# Variants of a minibinder against a MoaD/ThiS family protein

A tyrosine marks the binding site on the target, a MoaD/ThiS family protein from Planctomycetia. It sits on a strand, in a surface that mixes hydrophobic and charged side chains, and an 89-residue helical minibinder is modelled against it. All structures and outcomes described here are computed predictions, and none comes from an experiment.

Target sequence: MKITIEYYGIPRQRVGIAREFYEFDGEEMGIHDVIRTVAKKHPAFEKHCMDGDILNKHMVVNLNGNQFFQSEDGLARDGDALLILSMDAGG

Starting binder sequence: GKYKELLEFLKSALKKGELQRGFIAMRDVREFLLEEPEKSEKMRELIAFLSDFISKNPSLDFKGKFDKKELKKAIKRSIKQVAEVVKEQ

The two are predicted to dock like this:
Amino acid sequence: MKITIEYYGIPRQRVGIAREFYEFDGEEMGIHDVIRTVAKKHPAFEKHCMDGDILNKHMVVNLNGNQFFQSEDGLARDGDALLILSMDAGG
Amino acid sequence: GKYKELLEFLKSALKKGELQRGFIAMRDVREFLLEEPEKSEKMRELIAFLSDFISKNPSLDFKGKFDKKELKKAIKRSIKQVAEVVKEQ
């Protein structure tokens, strides 16, 4: 499956790109696991956007530009976009 | 540049009905404008609009819902005004 990551605010500033494509095996993947993969690829993301193995309290995820959610418990499927942004005034 | 890229995100968001993506892009436009060392009149007008809209619509607290009609109007206005900023570049 193919997932798009879109970076806004602090994530965009730290990673340095607006958009990135990932390919994963299978038909769905936990959003938590997608986020961990992003952090493995981008040390700046791990350093500034993560708190251990999860997004820090200043980050929020939006699925396909349609739904904010407060946890990484959801699923991503082929063709989904995860918008990663900061909640604070900086972004 | 960065404003042309965000303009494309705004247009795509409106076309696809992805209104929260439009709002998220509007927030980034404001952030980039605030960081400009010199701000044109068009930039200042856009900052004023985005700041007012964002302050009245704290959707990123996860508890609120956007008024879809008002957000759609704001995205349309943002497209027009960001396009004016792009022309100055």
């Amino acid at each position: 499956m193919k997932i798009t990551i879109e970076y806004y605010g602090i994530p965009r500033q730290r990673v340095g790109i607006a958009r990135e494509f990932y390919e994963f095996d299978g038909e769905e993947m936990g959003i938590h696991d997608v986020i961990r993969t992003v952090a493995k690829k981008h040390p700046a993301f791990e350093k500034h956007c993560m708190d251990g193995d999860i997004l820090n309290k200043h980050m929020v995820v939006n699925l396909n530009g349609n739904q904010f959610f407060q946890s990484e418990d959801g699923l991503a499927r082929d063709g989904d976009a995860l918008l990663i942004l900061s909640m604070d005034a900086g972004g | 540049g960065k404003y042309k890229e965000l303009l494309e995100f705004l247009k795509s968001a409106l076309k696809k009905g992805e209104l929260q993506r439009g709002f998220i892009a509007m927030r980034d436009v404001r952030e980039f404008l605030l960081e400009e060392p010199e701000k044109s009149e068009k930039m200042r007008e856009l900052i004023a609009f985005l700041s007012d809209f964002i302050s009245k619509n704290p959707s990123l607290d996860f508890k609120g819902k956007f008024d879809k009609k008002e957000l759609k109007k704001a995205i349309k206005r943002s497209i027009k005004q960001v396009a004016e900023v792009v022309k100055e570049q």

Each design makes one mutation in the parent, the best binder up to that point, and is compared with it.

## 1. Aspartate 28 to glutamine

Asp28, on binder helix 2, rests against target Tyr8 and hydrogen bonds to the backbone of Gly9. With glutamine here, the design ranks far lower, and the start remains the parent. The variant cannot be placed reliably on the target, so there are no contacts to explain the drop.

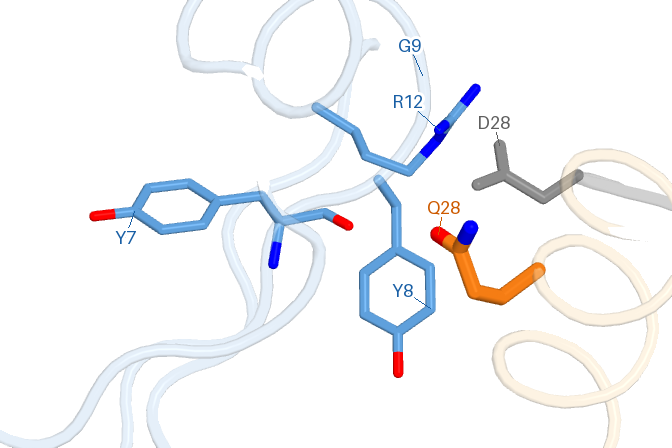
Aspartate 28 (gray) to glutamine (orange), with target Tyr7, Tyr8, Gly9 and Arg12 in blue. These views use one predicted model apiece and draw its polar contacts as dashes; the description keeps to bonds found in a majority of the models.

## 2. Phenylalanine 9 to valine

On binder helix 1, Phe9 lies against target Tyr8, Ala18 and Arg19. Computed binding goes up sharply with valine, and this design becomes the parent. Val9 only grazes target Tyr8, so the large ring may have crowded the site more than it helped.

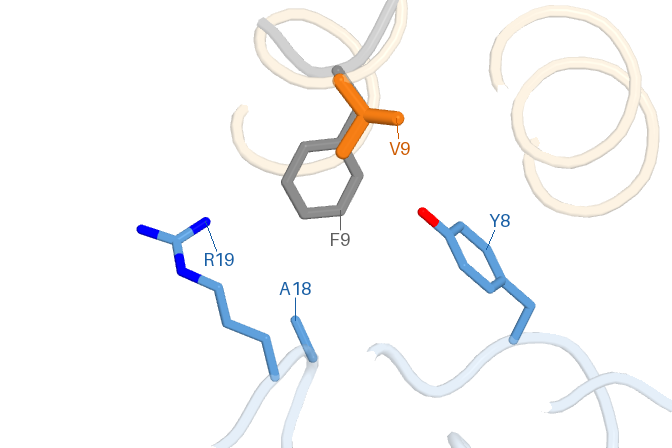
Phenylalanine 9 to valine, with target Tyr8, Ala18 and Arg19.

## 3. Aspartate 61 to valine

Asp61, in a binder loop, makes marginal contact with target Phe68. The predicted effect of valine is positive, and the mutation is carried forward. Val61 nestles against target Phe68, Leu85 and Met87, while binder Phe62 gains contact with target Gln70. A nonpolar side chain probably suits this hydrophobic patch better than a carboxylate, which is costly to remove from water.

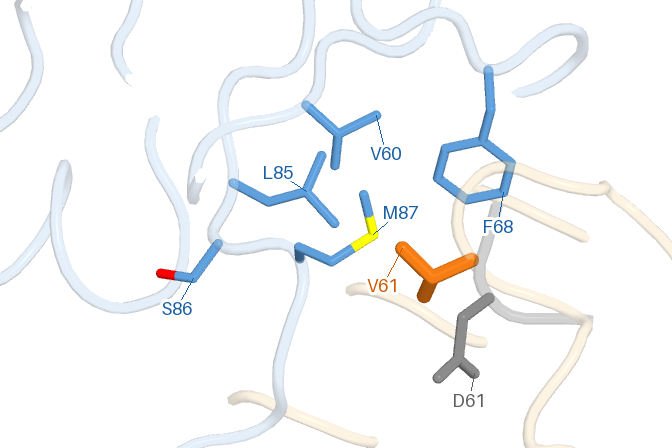
Aspartate 61 to valine, beside target Phe68, Leu85 and Met87.

## 4. Arginine 21 to phenylalanine

Arg21, on binder helix 2, forms a salt bridge with target Glu6 and leans on Leu83. Phenylalanine is strongly disfavored by the calculation and is not kept. No dependable binding arrangement emerges, plausibly because an aromatic ring cannot replace the charge pair.

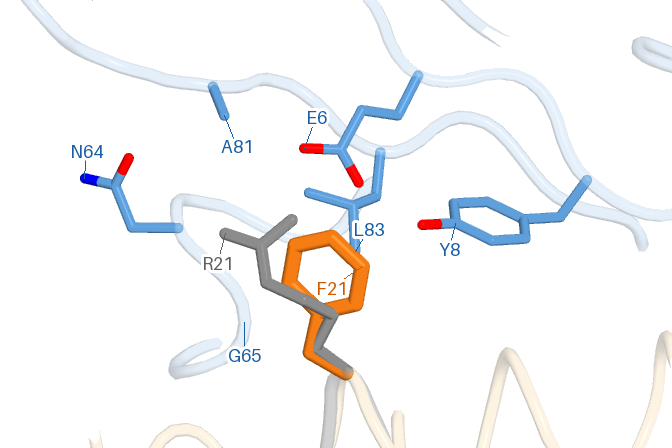
Arginine 21 to phenylalanine, overlaid on the parent's pose, with target Glu6 and Leu83.

## 5. Leucine 34 to phenylalanine

Leu34, also on binder helix 2, has no consistent contact with the target. Computed binding is essentially unchanged, so the parent stays. Phe34 makes no lasting contact either, which suggests that the position lies outside the working interface.

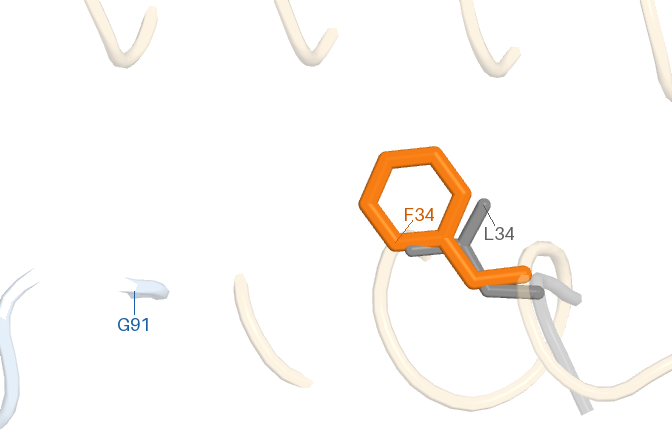
Leucine 34 to phenylalanine, with target Gly91.

## 6. Glutamate 31 to valine

Binder Glu31, on helix 2, touches Gly90 in the target's C-terminal tail. The valine design ranks about level with the parent and is not adopted. Val31 brushes target Gln13, Ala89, Gly90 and Gly91, and neither side chain appears to contribute much.

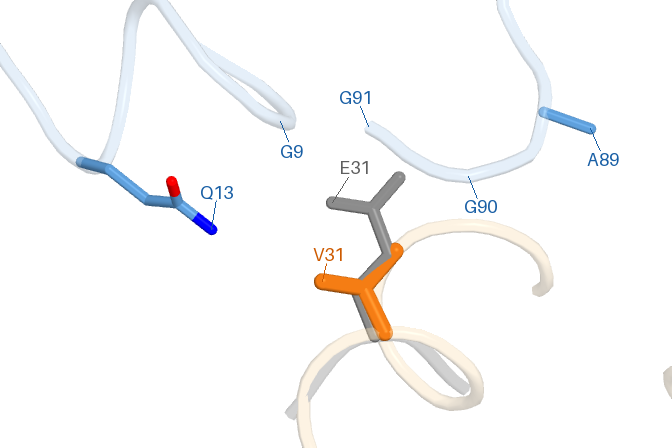
Glutamate 31 to valine, near target Gln13, Ala89, Gly90 and Gly91.

## 7. Phenylalanine 62 to asparagine

In the parent, binder loop residue Phe62 sits against target Gln70 and Met87. The predicted effect of asparagine is neutral, and phenylalanine is retained. Asn62 has no stable partner, while binder Arg27 gains a hydrogen bond to the backbone of target Met87. Either the ring adds little or the new bond offsets its loss.

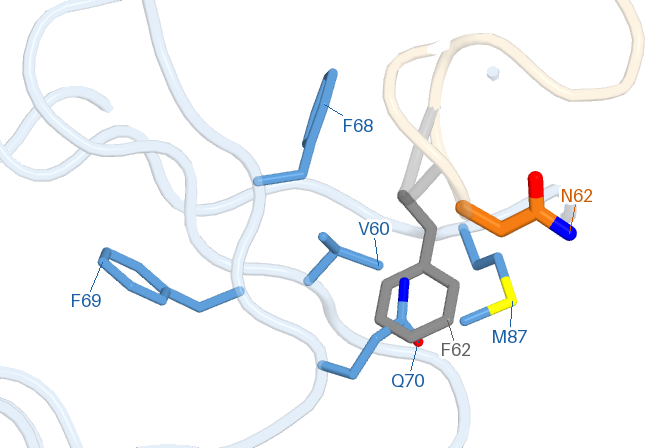
Phenylalanine 62 to asparagine, with target Phe68, Gln70 and Met87.

## 8. Arginine 27 to valine

From binder helix 2, Arg27 hydrogen bonds to the backbone of target Ser86 and Asp88 and lies against Ala89. The modelled interaction gets much weaker with valine, leaving the parent in place. Val27 only skims target Met87, and binder Glu18 and Phe62 lose their respective contacts with target Gly65 and Gln70. New packing, of binder Leu6 on target Tyr8 and binder Ile24 on target Leu83, apparently cannot make up for the lost hold on the tail.

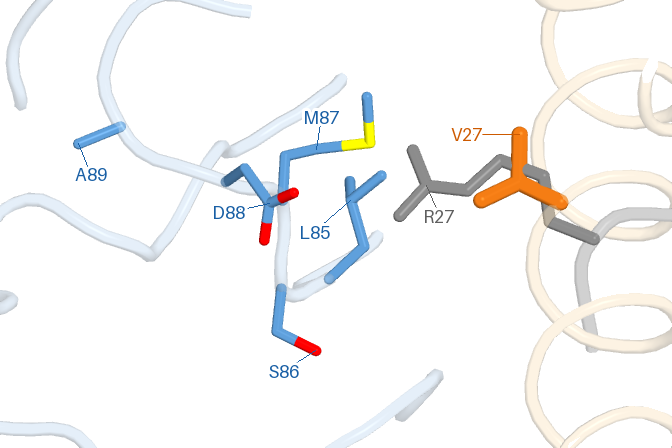
Arginine 27 to valine, alongside target Leu85 through Ala89.

## 9. Arginine 27 to glutamate

This mutation reverses the charge of the same binder arginine, which bonds to the backbone of target Ser86 and Asp88. Computed binding goes down steeply, and arginine stays. Glu27 makes only faint contact with target Leu85. A carboxylate cannot donate hydrogen bonds to backbone carbonyls, and it may also be repelled by target Asp88.

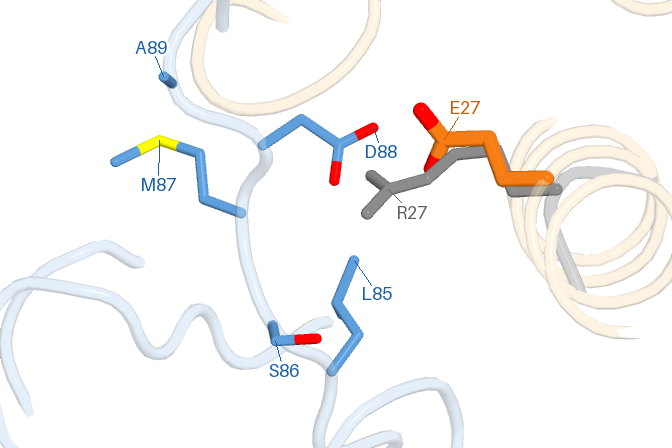
Arginine 27 to glutamate, alongside target Leu85 through Ala89.

## 10. Arginine 21 to methionine

Methionine replaces the binder arginine that pairs with target Glu6 and contacts Leu83. The design ranks far below the parent and is set aside. Its placement on the target is uncertain. Methionine is long and flexible like arginine, so the missing positive charge is a likely cause.

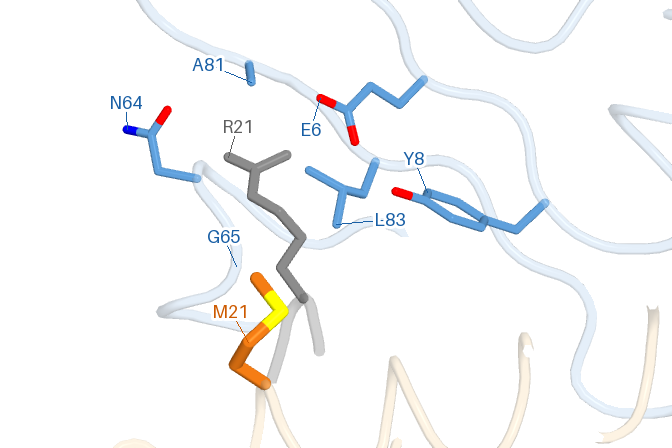
Arginine 21 to methionine, with target Glu6, Tyr8 and Leu83.

## 11. Glutamate 18 to lysine

Glu18, in the binder loop before helix 2, rests on target Gly65. Lysine has a large negative predicted effect and is not carried forward. Lys18 does form a hydrogen bond with target Asn66, so the contacts alone do not explain the result, although the charge reversal may matter.

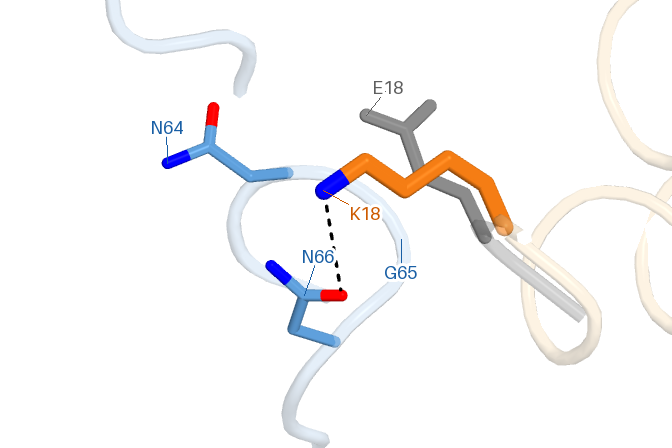
Glutamate 18 to lysine, near target Asn64, Gly65 and Asn66.

## 12. Leucine 6 to phenylalanine

Leu6, on binder helix 1, lightly touches target Tyr8 and Arg12. The calculation strongly disfavors phenylalanine, so leucine remains. Phe6 just reaches target Arg12, which loses both its salt bridge with binder Glu5 and its packing with binder Phe32. The hydrogen bond from binder Asp28 to target Gly9 also disappears, suggesting that the larger ring disturbs the surrounding fit.

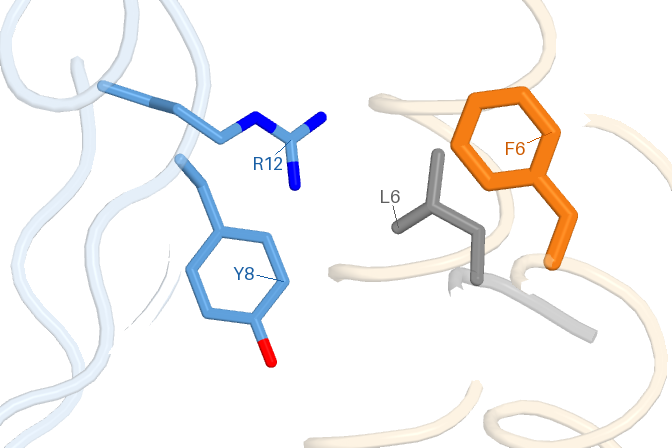
Leucine 6 to phenylalanine, with target Tyr8 and Arg12.

## 13. Aspartate 28 to tyrosine

Binder Asp28 still contacts target Tyr8 and bonds to the Gly9 backbone. With tyrosine, the modelled interaction gets weaker, and the parent is unchanged. Tyr28 lies against target Tyr8, Gly9 and Leu85 and hydrogen bonds to the Ser86 backbone, while binder Arg27 loses its own bond to that residue. The extra packing may not repay the loss of this bond and the one to target Gly9.

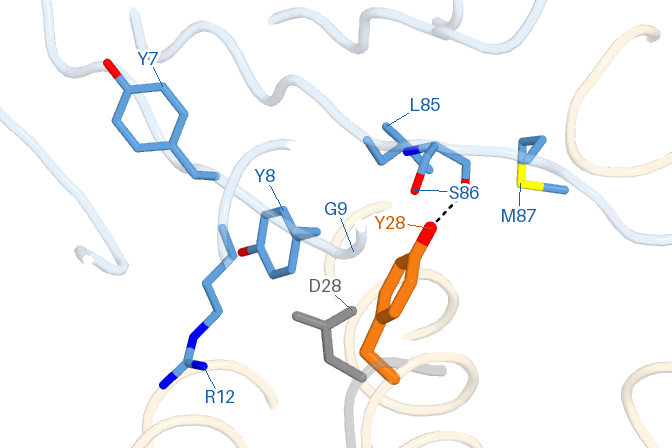
Aspartate 28 to tyrosine, among target Tyr8, Gly9, Leu85 and Ser86.

## 14. Arginine 30 to tyrosine

Arg30, on binder helix 2, has no persistent partner on the target. The tyrosine design ranks lower and is dropped. Tyr30 grazes target Ala89, and binder Leu6 gains packing with target Tyr8. These small changes do not account for the decline.

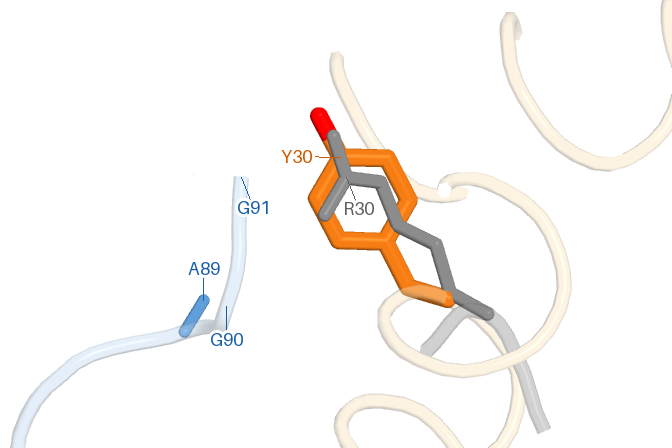
Arginine 30 to tyrosine, with target Ala89, Gly90 and Gly91.

## 15. Aspartate 28 to glutamine

Glutamine again replaces binder Asp28, which touches target Tyr8 and bonds to the Gly9 backbone, now in a parent carrying Val9 and Val61. Computed binding goes up, and this design becomes the parent. Gln28 keeps both contacts and adds packing against target Arg12, probably through its longer reach. The same mutation ranks far lower in design 1, so its effect seems to depend on one or both valines.

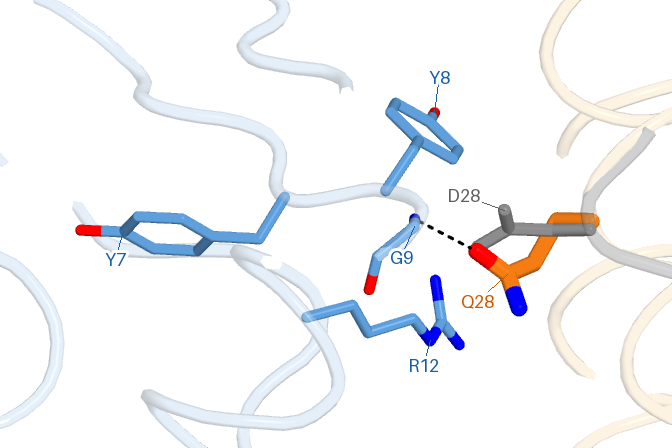
Aspartate 28 to glutamine, with target Tyr8, Gly9 and Arg12.

## 16. Valine 61 to tyrosine

In this parent, binder loop residue Val61 sits on target Phe68 and Leu85. The predicted effect of tyrosine is negative, and valine is kept. Tyr61 contacts target Phe68 and Met87 but no longer Leu85. A compact nonpolar side chain seems to fit the patch better than a large ring with a polar tip.

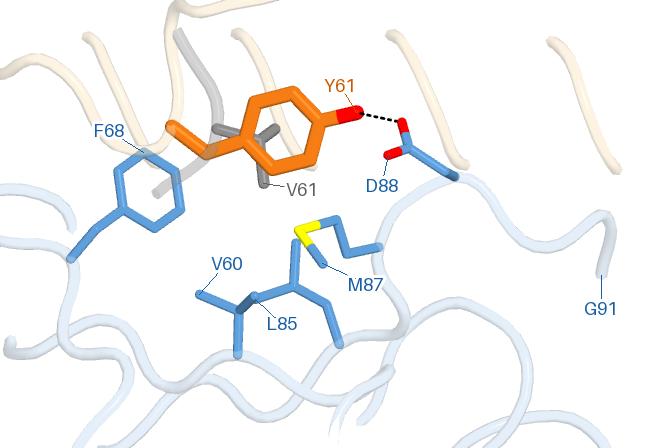
Valine 61 to tyrosine, beside target Phe68, Leu85 and Met87.

## 17. Glutamate 18 to asparagine

Binder Glu18, which lies against target Gly65, is exchanged for a shorter, neutral residue. The modelled interaction gets far weaker, and the parent stands. Asn18 keeps that contact and adds hydrogen bonds to target Asn66 and the Asn64 backbone, so the contacts again offer no explanation. Both replacements remove a negative charge, which may be what this position contributes.

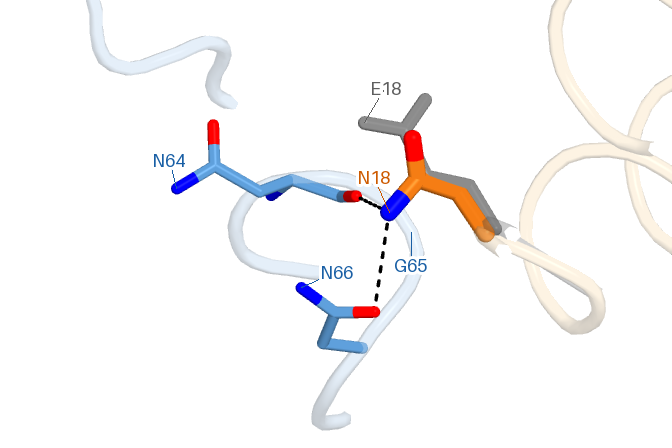
Glutamate 18 to asparagine, near target Asn64, Gly65 and Asn66.

## 18. Arginine 21 to glutamate

An acidic side chain takes the place of binder Arg21, the partner of target Glu6 and Leu83. Computed binding goes down sharply, and the mutation is not kept. The prediction settles on no reliable complex. Repulsion from target Glu6 may contribute, but loss of the salt bridge is common to all three replacements here.

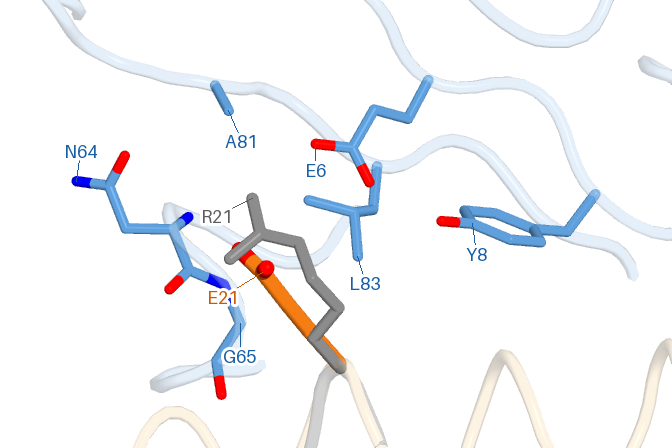
Arginine 21 to glutamate, overlaid on the parent's pose, with target Glu6 and Leu83.

## The final design and what the predictions favor

Design 15 is the best overall. It combines phenylalanine 9 to valine, aspartate 61 to valine and aspartate 28 to glutamine, ranks far higher than the start, and has a confidently predicted interface.

Final binder sequence: GKYKELLEVLKSALKKGELQRGFIAMRQVREFLLEEPEKSEKMRELIAFLSDFISKNPSLVFKGKFDKKELKKAIKRSIKQVAEVVKEQ

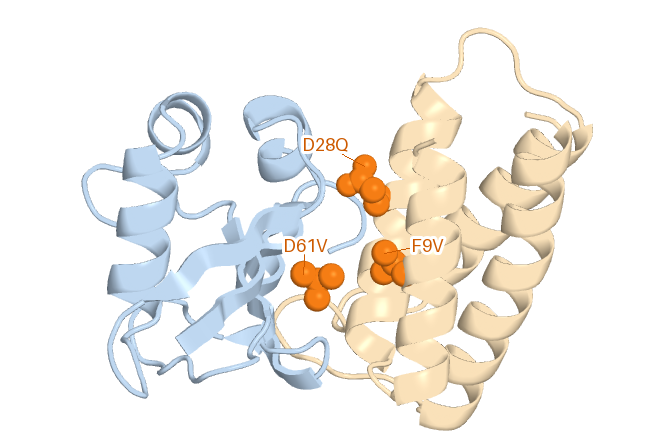
The final complex, with the target in pale blue, the binder in pale orange and the side chains that differ from the start as orange spheres.

Binder helix 2 carries most of the modelled interface. The predictions favor arginine at position 21, paired with target Glu6, and at position 27, which in the final design bonds to the target's Ser86 backbone and forms a salt bridge with Asp88. Binder Gln20 hydrogen bonds to target Asn62 and the backbone of Gly65 and Gln67, while binder Ile24 covers target Tyr8, Asn62, Phe68 and Leu85. Binder Glu5 and Phe32 hold target Arg12, and binder Leu60 meets target Phe68. These last five binder positions are not varied, so their importance is inferred from contacts alone.

Around this core, the calculation favors modest aliphatic side chains at binder positions 6 and 9, glutamate at 18, and a compact hydrophobic residue at 61 facing target Phe68 and Leu85. Glutamine is preferred at binder position 28 once both valines are present. Positions 31, 34 and 62 each tolerate the one substitution tried.

The predictions argue against replacing binder Arg21, Arg27 or Glu18, and against phenylalanine at 6 or 9 and tyrosine at 28, 30 or 61. On this target, they favor keeping the charged anchors and matching side-chain size to the available space, since extra contacts alone do not reliably raise computed binding.